The target was a phospholipase D-like domain-containing protein from Nitrososphaerota.

Target sequence: MTLRDLSLKREYRSDKDDLLAEFFVPCLTNCIQYDRAIEFISIKSLSTLAFGLDNITKKHAKIRLISGHRFGSSDLDMLKKIYQNGHTHRFNGNMIRDTKISHVQKMIKDFKLEIKIAIPNSELVDGSFEERIGIFRDENDDAVVFTGTSNITFDAQNRNFESIDVFTSWDDKIRTDVKIENFEKLWNNETHYVEIYDLIFAEKNNLLKYTTEWAVDKY

Starting minibinder sequence: SKKEELKKKIRAAWDEAYEALDEINEEMMETEEGSEEYKALKKEYDEVSDVWTALILGYVALM

Here is the predicted structure of the unmutated complex.
Amino acid sequence: MTLRDLSLKREYRSDKDDLLAEFFVPCLTNCIQYDRAIEFISIKSLSTLAFGLDNITKKHAKIRLISGHRFGSSDLDMLKKIYQNGHTHRFNGNMIRDTKISHVQKMIKDFKLEIKIAIPNSELVDGSFEERIGIFRDENDDAVVFTGTSNITFDAQNRNFESIDVFTSWDDKIRTDVKIENFEKLWNNETHYVEIYDLIFAEKNNLLKYTTEWAVDKY
Amino acid sequence: SKKEELKKKIRAAWDEAYEALDEINEEMMETEEGSEEYKALKKEYDEVSDVWTALILGYVALM
């Protein structure tokens, strides 16, 4: 099955639609590339997402994430540990044993998942990276693009009310191509007012910032 | 249709399987790594994870 074979709608909303089952899962299982720009990553959302992605995406599929540079302090500490040495650590006397986190490490080690950090670089652009876009591409060079508020989760107890707009390369090639080009420019650090760093480089050079705990609690 | 009825059942079962994985994972985090209890929970987790994956792929195959 290919992306073009899916009977996709132009809009999904939580009051009418099961976004996970009707949109995200079909696209994830039929793509070879998933690109996502989001304002920040929590370790909870990353571990839940990585578990699903590692299990349901094609073996050769690649995932690219661009995230803003602000993290909760505990999330940042965990992310450092994931990149350095595996998932089992004592955190202030407690051991971390979440097997979903092992999927994040496996995907990064296997070069299936790449994470970059977006940092606004101008006094004229005060604030954080707020882009919310996702792109699925398949072996036939067909694309599905979505925009809007979405936070994919397989956890039924943490579902959000979400709304997305969907564009496809077979119905709206011009608009889809613009979105793809914009993501490629971001990924390659070619976008004005924003600088893009490899996650490890950003961490080692103290470019990551802690957010307030109230902002972390909202996600 | 029979197809849509089956899809609905699979969708519900996939949520139940994920909930079971979360519960097993929580139990594993409270056990000593390397213990026999941990090993048994890990085996159960892996078996349910395989079922969860098969349910999702089965759902997509019926689309």

All structures and outcomes described here were computed, and none was tested by experiment.

## Design 1: Both helices

Four binder replacements came first: tyrosine 18 to glutamate, asparagine 25 to glutamine, isoleucine 56 to valine and methionine 63 to glutamine. The result was a poorer predicted binder, so the starting design remained the current lead.

In the first helix, Tyr18 had rested against target Phe51 and Asp155 and hydrogen-bonded to Lys100, whereas glutamate only grazed target Ala156. Gln25 lacked the asparagine's hydrogen bonds to target Asp98 and the Thr99 backbone. These losses probably outweighed new contacts from Val56 to target Val25 and from Gln63 to the target Ala21 backbone.

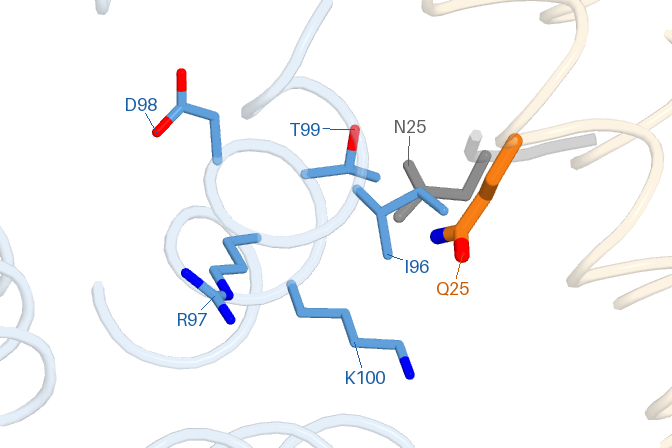
Asparagine 25 (gray) to glutamine (orange), with target residues Ile96 through Lys100 in blue. Only one of the repeated predictions is pictured each time, with dashes for its possible hydrogen bonds; the description keeps to bonds found in a majority of the models.

## Design 2: Positions 11, 18, 33 and 52

This design changed arginine 11 to histidine, tyrosine 18 to tryptophan, glutamate 33 to serine and tryptophan 52 to valine. The modelled interface deteriorated sharply, leaving no reliable placement of the binder, and the current lead stood.

Trp52, in the second helix, had covered target Phe51, Gly52, Asn55 and Ile56, a patch probably too broad for valine. Mostly uncharged histidine was also unlikely to preserve Arg11's salt bridge with target Asp18.

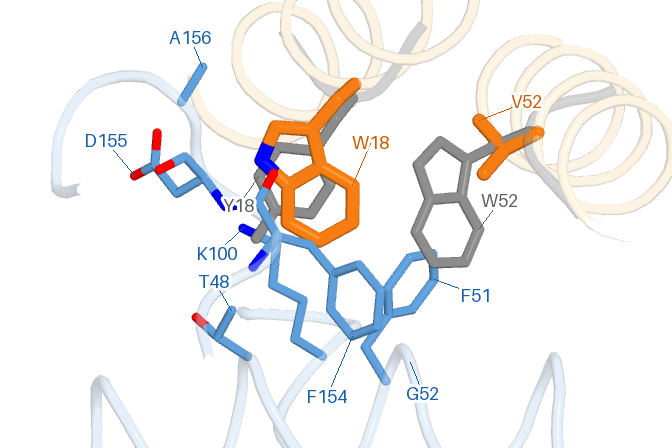
Tyrosine 18 to tryptophan and tryptophan 52 to valine, overlaid on the earlier pose near target Phe51, Gly52 and Phe154.

## Design 3: Positions 15, 53, 59 and 60

Changing aspartate 15 to tyrosine, threonine 53 to asparagine, tyrosine 59 to leucine and valine 60 to glutamate gave a far poorer predicted binder, which was discarded.

No dependable complex emerged. Tyrosine removed the charge that had paired Asp15 with target Arg159, and leucine replaced the ring lying on target Ala21. Glutamate also brought charge near target Val25 and Pro26, and any of these changes might have contributed.

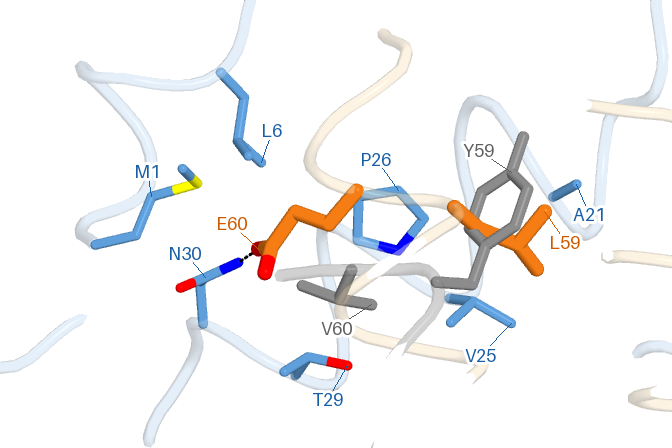
Valine 60 to glutamate and tyrosine 59 to leucine, near target Ala21, Val25, Pro26 and Thr29.

## Design 4: Positions 25 and 59

With asparagine 25 to glutamate and tyrosine 59 to arginine, the modelled interface held about level, and the current lead was retained.

The binder shifted. Glu25 gave up the asparagine's hydrogen bonds but engaged target Lys100 through a salt bridge and a backbone hydrogen bond, while Arg59 paired with target Asp18. Binder positions 11, 14 and 59 all left target Ala21, though Val60 reached it. Electrostatic gains apparently offset lost packing.

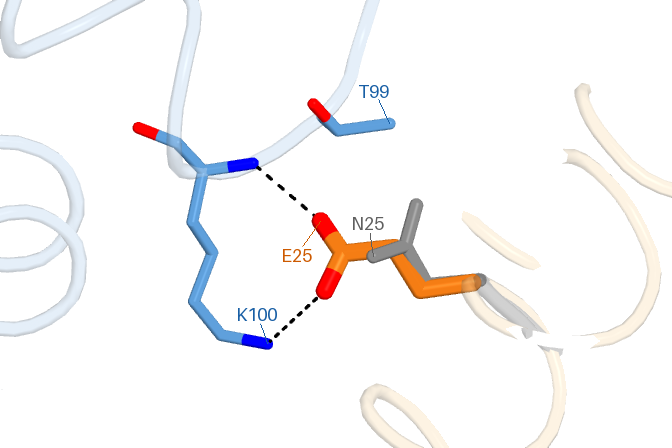
Asparagine 25 to glutamate beside target Thr99 and Lys100, with the old binder overlaid on the new pose.

## Design 5: Positions 15 and 22

Aspartate 15 to valine was combined with aspartate 22 to arginine. Predicted binding fell steeply, with no credible pose, and neither replacement was kept.

These first-helix aspartates had formed salt bridges with target Arg159 and Lys100, respectively. Neutralizing one and reversing the other's charge probably spoiled that complementarity.

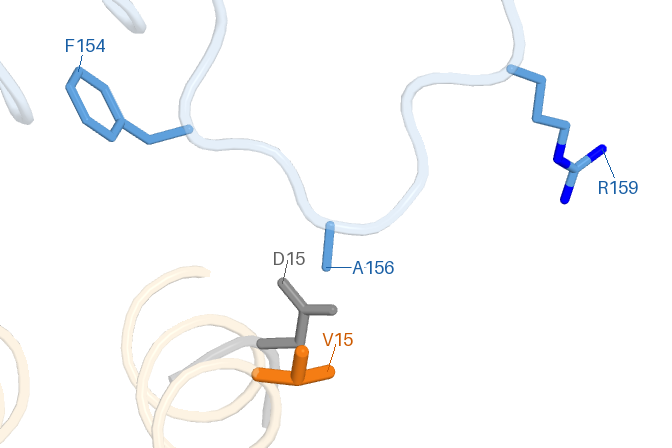
Aspartate 15 to valine, near target Phe154, Ala156 and Arg159.

## Design 6: The end of the second helix

Tyrosine 59 to glutamate and valine 60 to leucine produced a much poorer predicted binder and were dropped.

The complex could not be modelled with confidence. Glutamate offered target Ala21 less nonpolar surface than tyrosine had, and might have repelled target Asp18. Val60 had only brushed the target around Val25 and Pro26, so its contacts said little about leucine's effect.

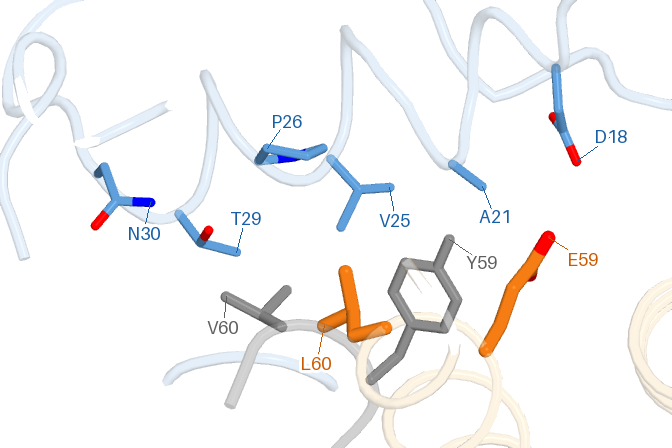
Valine 60 to leucine and tyrosine 59 to glutamate, near target Asp18, Ala21, Val25 and Pro26.

## Design 7: Positions 38 and 60

After tyrosine 38 to serine and valine 60 to tryptophan, the modelled interface deteriorated severely, and the current lead stayed in place.

No trustworthy pose remained, although Tyr38 had merely skimmed target Arg97 and Val60's contacts had been equally light. Every side chain tried at position 60 was larger than valine, which suggested limited room, but none was tested alone.

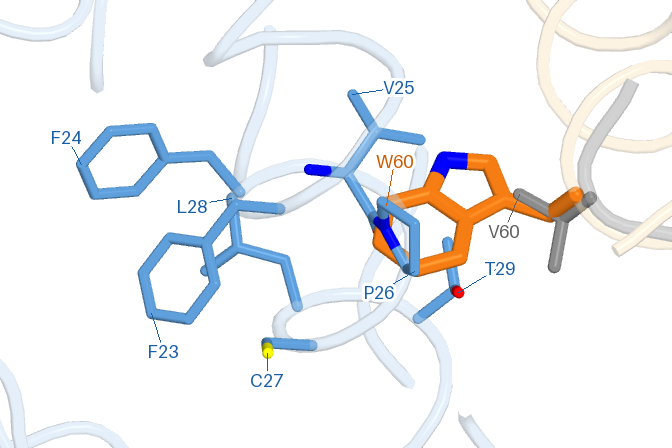
Valine 60 to tryptophan, overlaid on the earlier pose beside target Phe23 through Thr29.

## Design 8: Positions 25 and 26

Asparagine 25 to aspartate and glutamate 26 to aspartate yielded a better predicted binder, which became the current lead.

Asp25 lay against target Arg97 and Thr99 and hydrogen-bonded to the latter. Glu26 had made no lasting contact, but Asp26 formed a salt bridge with target Arg97. Short acidic side chains seemed to suit this basic stretch, despite the loss of hydrogen bonds from binder Tyr18 to target Lys100 and from the binder Thr31 backbone to target Arg97.

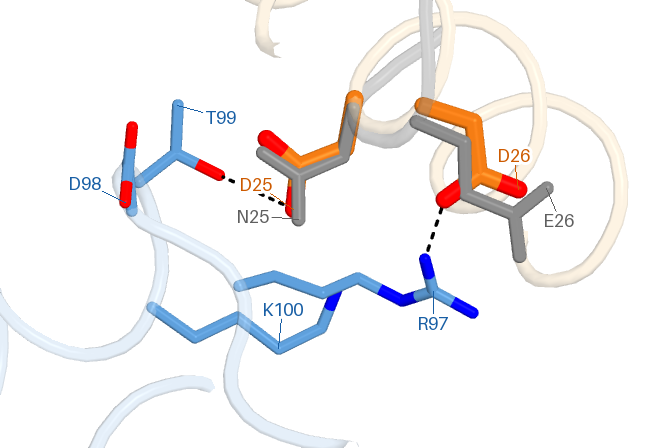
Asparagine 25 and glutamate 26, each to aspartate, beside target Arg97 through Lys100.

## Design 9: Positions 19, 53, 57 and 63

The replacements were glutamate 19 to aspartate, threonine 53 to tryptophan, leucine 57 to glutamine and methionine 63 to tyrosine. This was a far poorer predicted binder and was set aside.

Asp19 hydrogen-bonded to target Gln157, Trp53 spread from target Asn55 onto Ile56, and Gln57 made no steady contact. Terminal Tyr63 lay on target Asp18, Ala21 and Glu22, whereas methionine had met Pro26. The binder moved, drawing its Trp14 off target Ala21 and Val25, which probably cost more than the new contacts supplied.

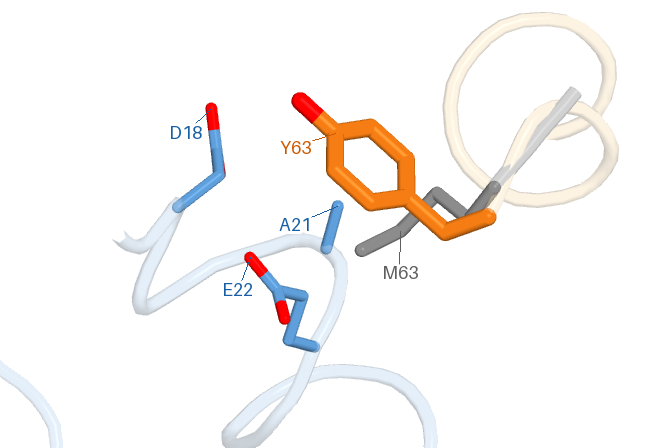
Methionine 63 to tyrosine near target Asp18, Ala21 and Glu22, with the old binder overlaid on the new pose.

## Design 10: Positions 14 and 19

Tryptophan 14 to tyrosine, together with glutamate 19 to serine, made the modelled interface deteriorate drastically. Neither was carried forward.

The binder found no convincing placement. Glu19 had made only glancing contact with target Ala156 and Gln157, whereas Trp14 had covered target Leu20, Ala21 and Val25. The smaller, more polar ring was therefore the likelier cause.

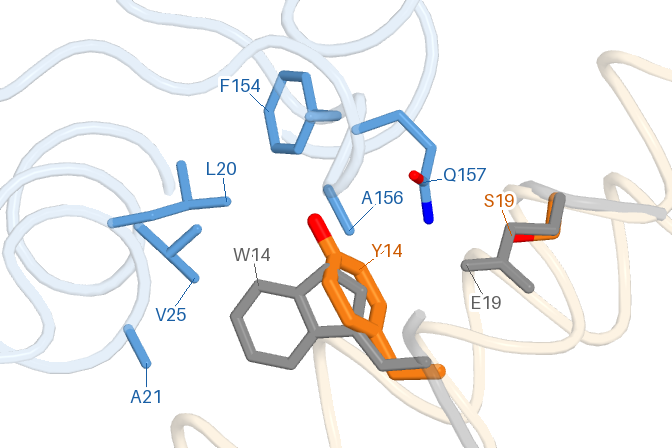
Tryptophan 14 to tyrosine and glutamate 19 to serine, overlaid on the earlier pose near target Leu20, Val25 and Gln157.

## Design 11: Along the first helix

This design changed arginine 11 to lysine, tyrosine 18 to tryptophan, methionine 28 to leucine and glutamate 30 to tyrosine. It was a much poorer predicted binder and did not displace the current lead.

Lys11 preserved the salt bridge with target Asp18, but Leu28 loosened from target Thr99 and Tyr30 found no stable partner. Trp18 reached target Thr48 and Ala156 while abandoning Phe51, Lys100 and Asp155, and binder Trp14 lost target Ala21 and Val25. The larger ring at 18 may have disturbed the helix's fit.

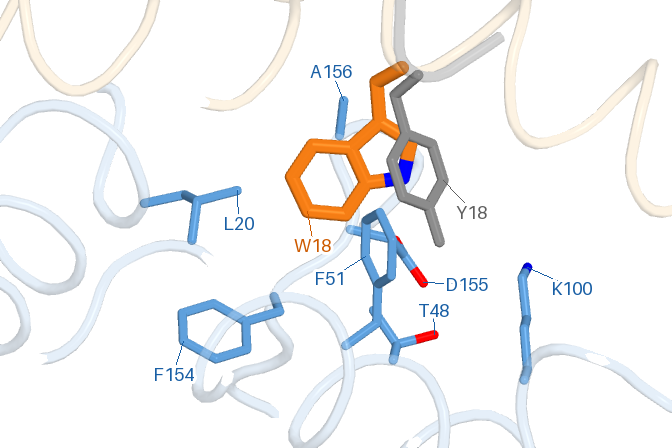
Tyrosine 18 to tryptophan, near target Thr48, Phe51, Lys100 and Phe154.

## Design 12: Positions 14 and 21

A far poorer predicted binder followed from tryptophan 14 to phenylalanine and leucine 21 to glutamate, so both were abandoned.

No pose could be assigned confidently. Phenylalanine offered the patch around target Leu20 less surface than tryptophan, while glutamate placed a charge where Leu21 had met target Phe51. Both plausibly weakened hydrophobic packing.

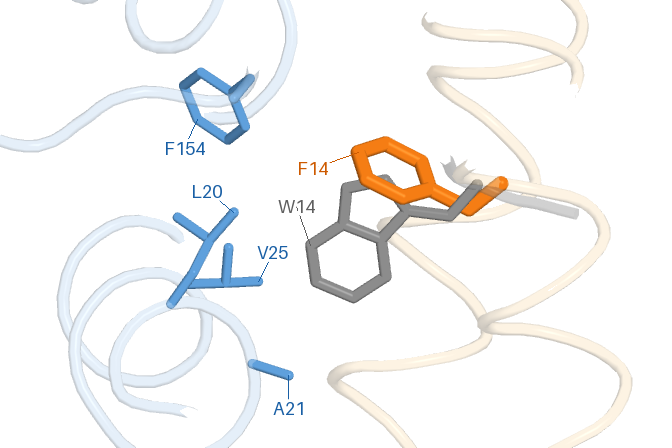
Tryptophan 14 to phenylalanine, overlaid on the earlier pose near target Leu20, Ala21, Val25 and Phe154.

## Design 13: Positions 11, 14, 22 and 30

Here the replacements were arginine 11 to histidine, tryptophan 14 to glutamate, aspartate 22 to glutamate and glutamate 30 to aspartate. The modelled interface deteriorated greatly, and the current lead was unchanged.

Without a reliable pose, the cause could only be inferred. Positions 22 and 30 kept their charge, but Glu14 was ill suited to tryptophan's nonpolar site, and His11 probably could not sustain the salt bridge with target Asp18.

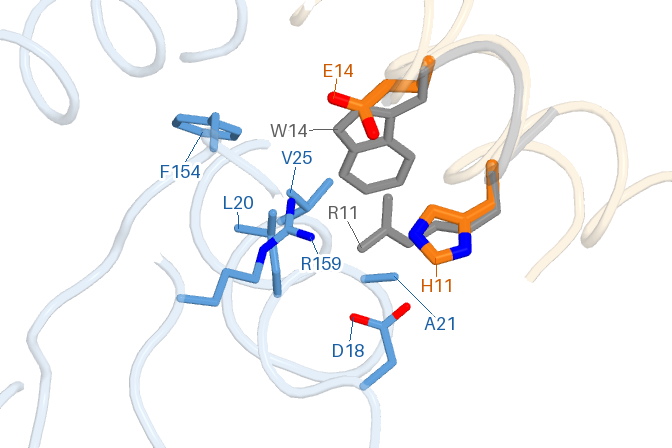
Arginine 11 to histidine and tryptophan 14 to glutamate, overlaid on the earlier pose near target Asp18, Leu20 and Val25.

## Design 14: Positions 18 and 21

With tyrosine 18 to phenylalanine and leucine 21 to valine, the modelled interface improved, and this design became the current lead.

Phe18 kept tyrosine's contacts with target Phe51, Lys100, Phe154 and Asp155 and added Thr48. The hydroxyl had stopped bonding to target Lys100 in design 8, so it was probably dispensable. Val21 still met target Phe51, and the slimmer pair perhaps let the helix settle more closely. Binder Asp25 gained a salt bridge with target Lys100, while binder Tyr45 switched its hydrogen bond from target Thr99 to His103.

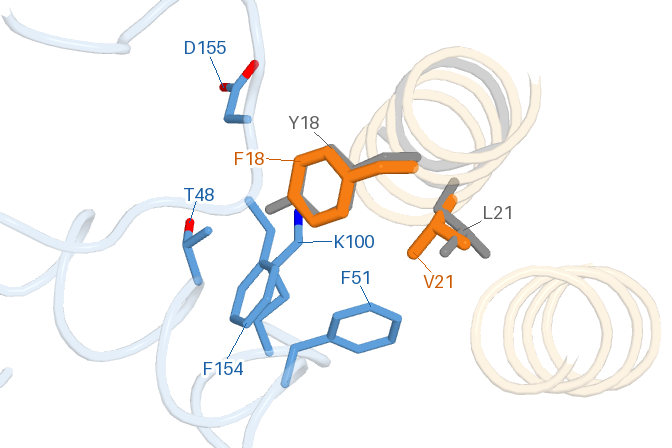
Tyrosine 18 to phenylalanine and leucine 21 to valine, near target Thr48, Phe51, Lys100 and Phe154.

## Design 15: The loop and second helix

Serine 35 to glycine, glutamate 47 to glutamine, isoleucine 56 to valine and tyrosine 59 to phenylalanine gave a better predicted binder, and all were kept.

The contacts did not explain the gain. Positions 35 and 47 had no steady partners before or after, Val56 still touched target Val25 and Ile56, and Phe59 stayed on target Ala21.

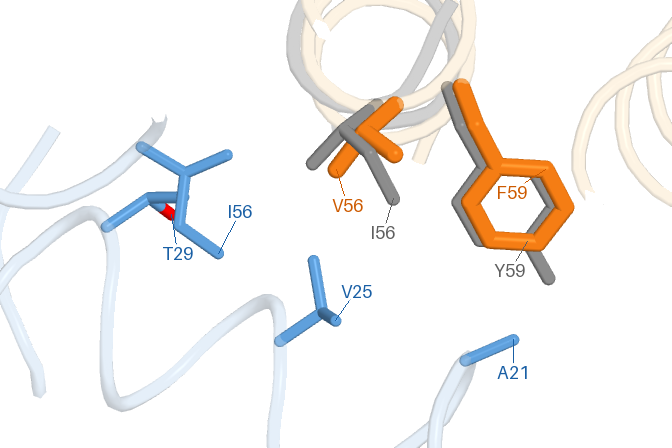
Isoleucine 56 to valine and tyrosine 59 to phenylalanine, near target Ala21, Val25, Thr29 and Ile56.

## What the predictions favored

Design 15, which included the replacements from designs 8 and 14, was the best overall. It was a far better predicted binder than the start, with a confidently modelled interface.

Final sequence: SKKEELKKKIRAAWDEAFEAVDEIDDEMMETEEGGEEYKALKKEYDQVSDVWTALVLGFVALM

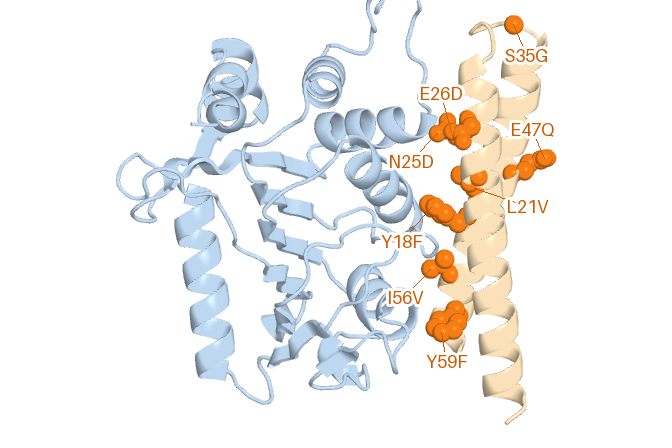
The final complex, with the target pale blue, the binder pale orange and side chains differing from the start as orange spheres.

The predictions favored a nonpolar center: binder Trp14 on target Leu20, Ala21 and Val25, and binder Phe18, Val21, Tyr45 and Trp52 around target Phe51. Position 18 appeared to need a single aromatic ring, and 21 a compact hydrophobic side chain. Binder Val56 and Phe59 extended this packing toward target Ile56 and Ala21.

Around that center, the models favored complementary charge: a basic residue at binder position 11 for target Asp18, and aspartates at 22 and 25 for target Lys100. Asp15 and Asp26 also seemed worth keeping, although their salt bridges were absent from the final model.

The changes to avoid, according to the predictions, were shrinking Trp14 or Trp52, placing tryptophan or glutamate at 18, charging 21, removing the acids at 15 and 22, and enlarging Val60. Because replacements always came in groups, each of these preferences remained an inference.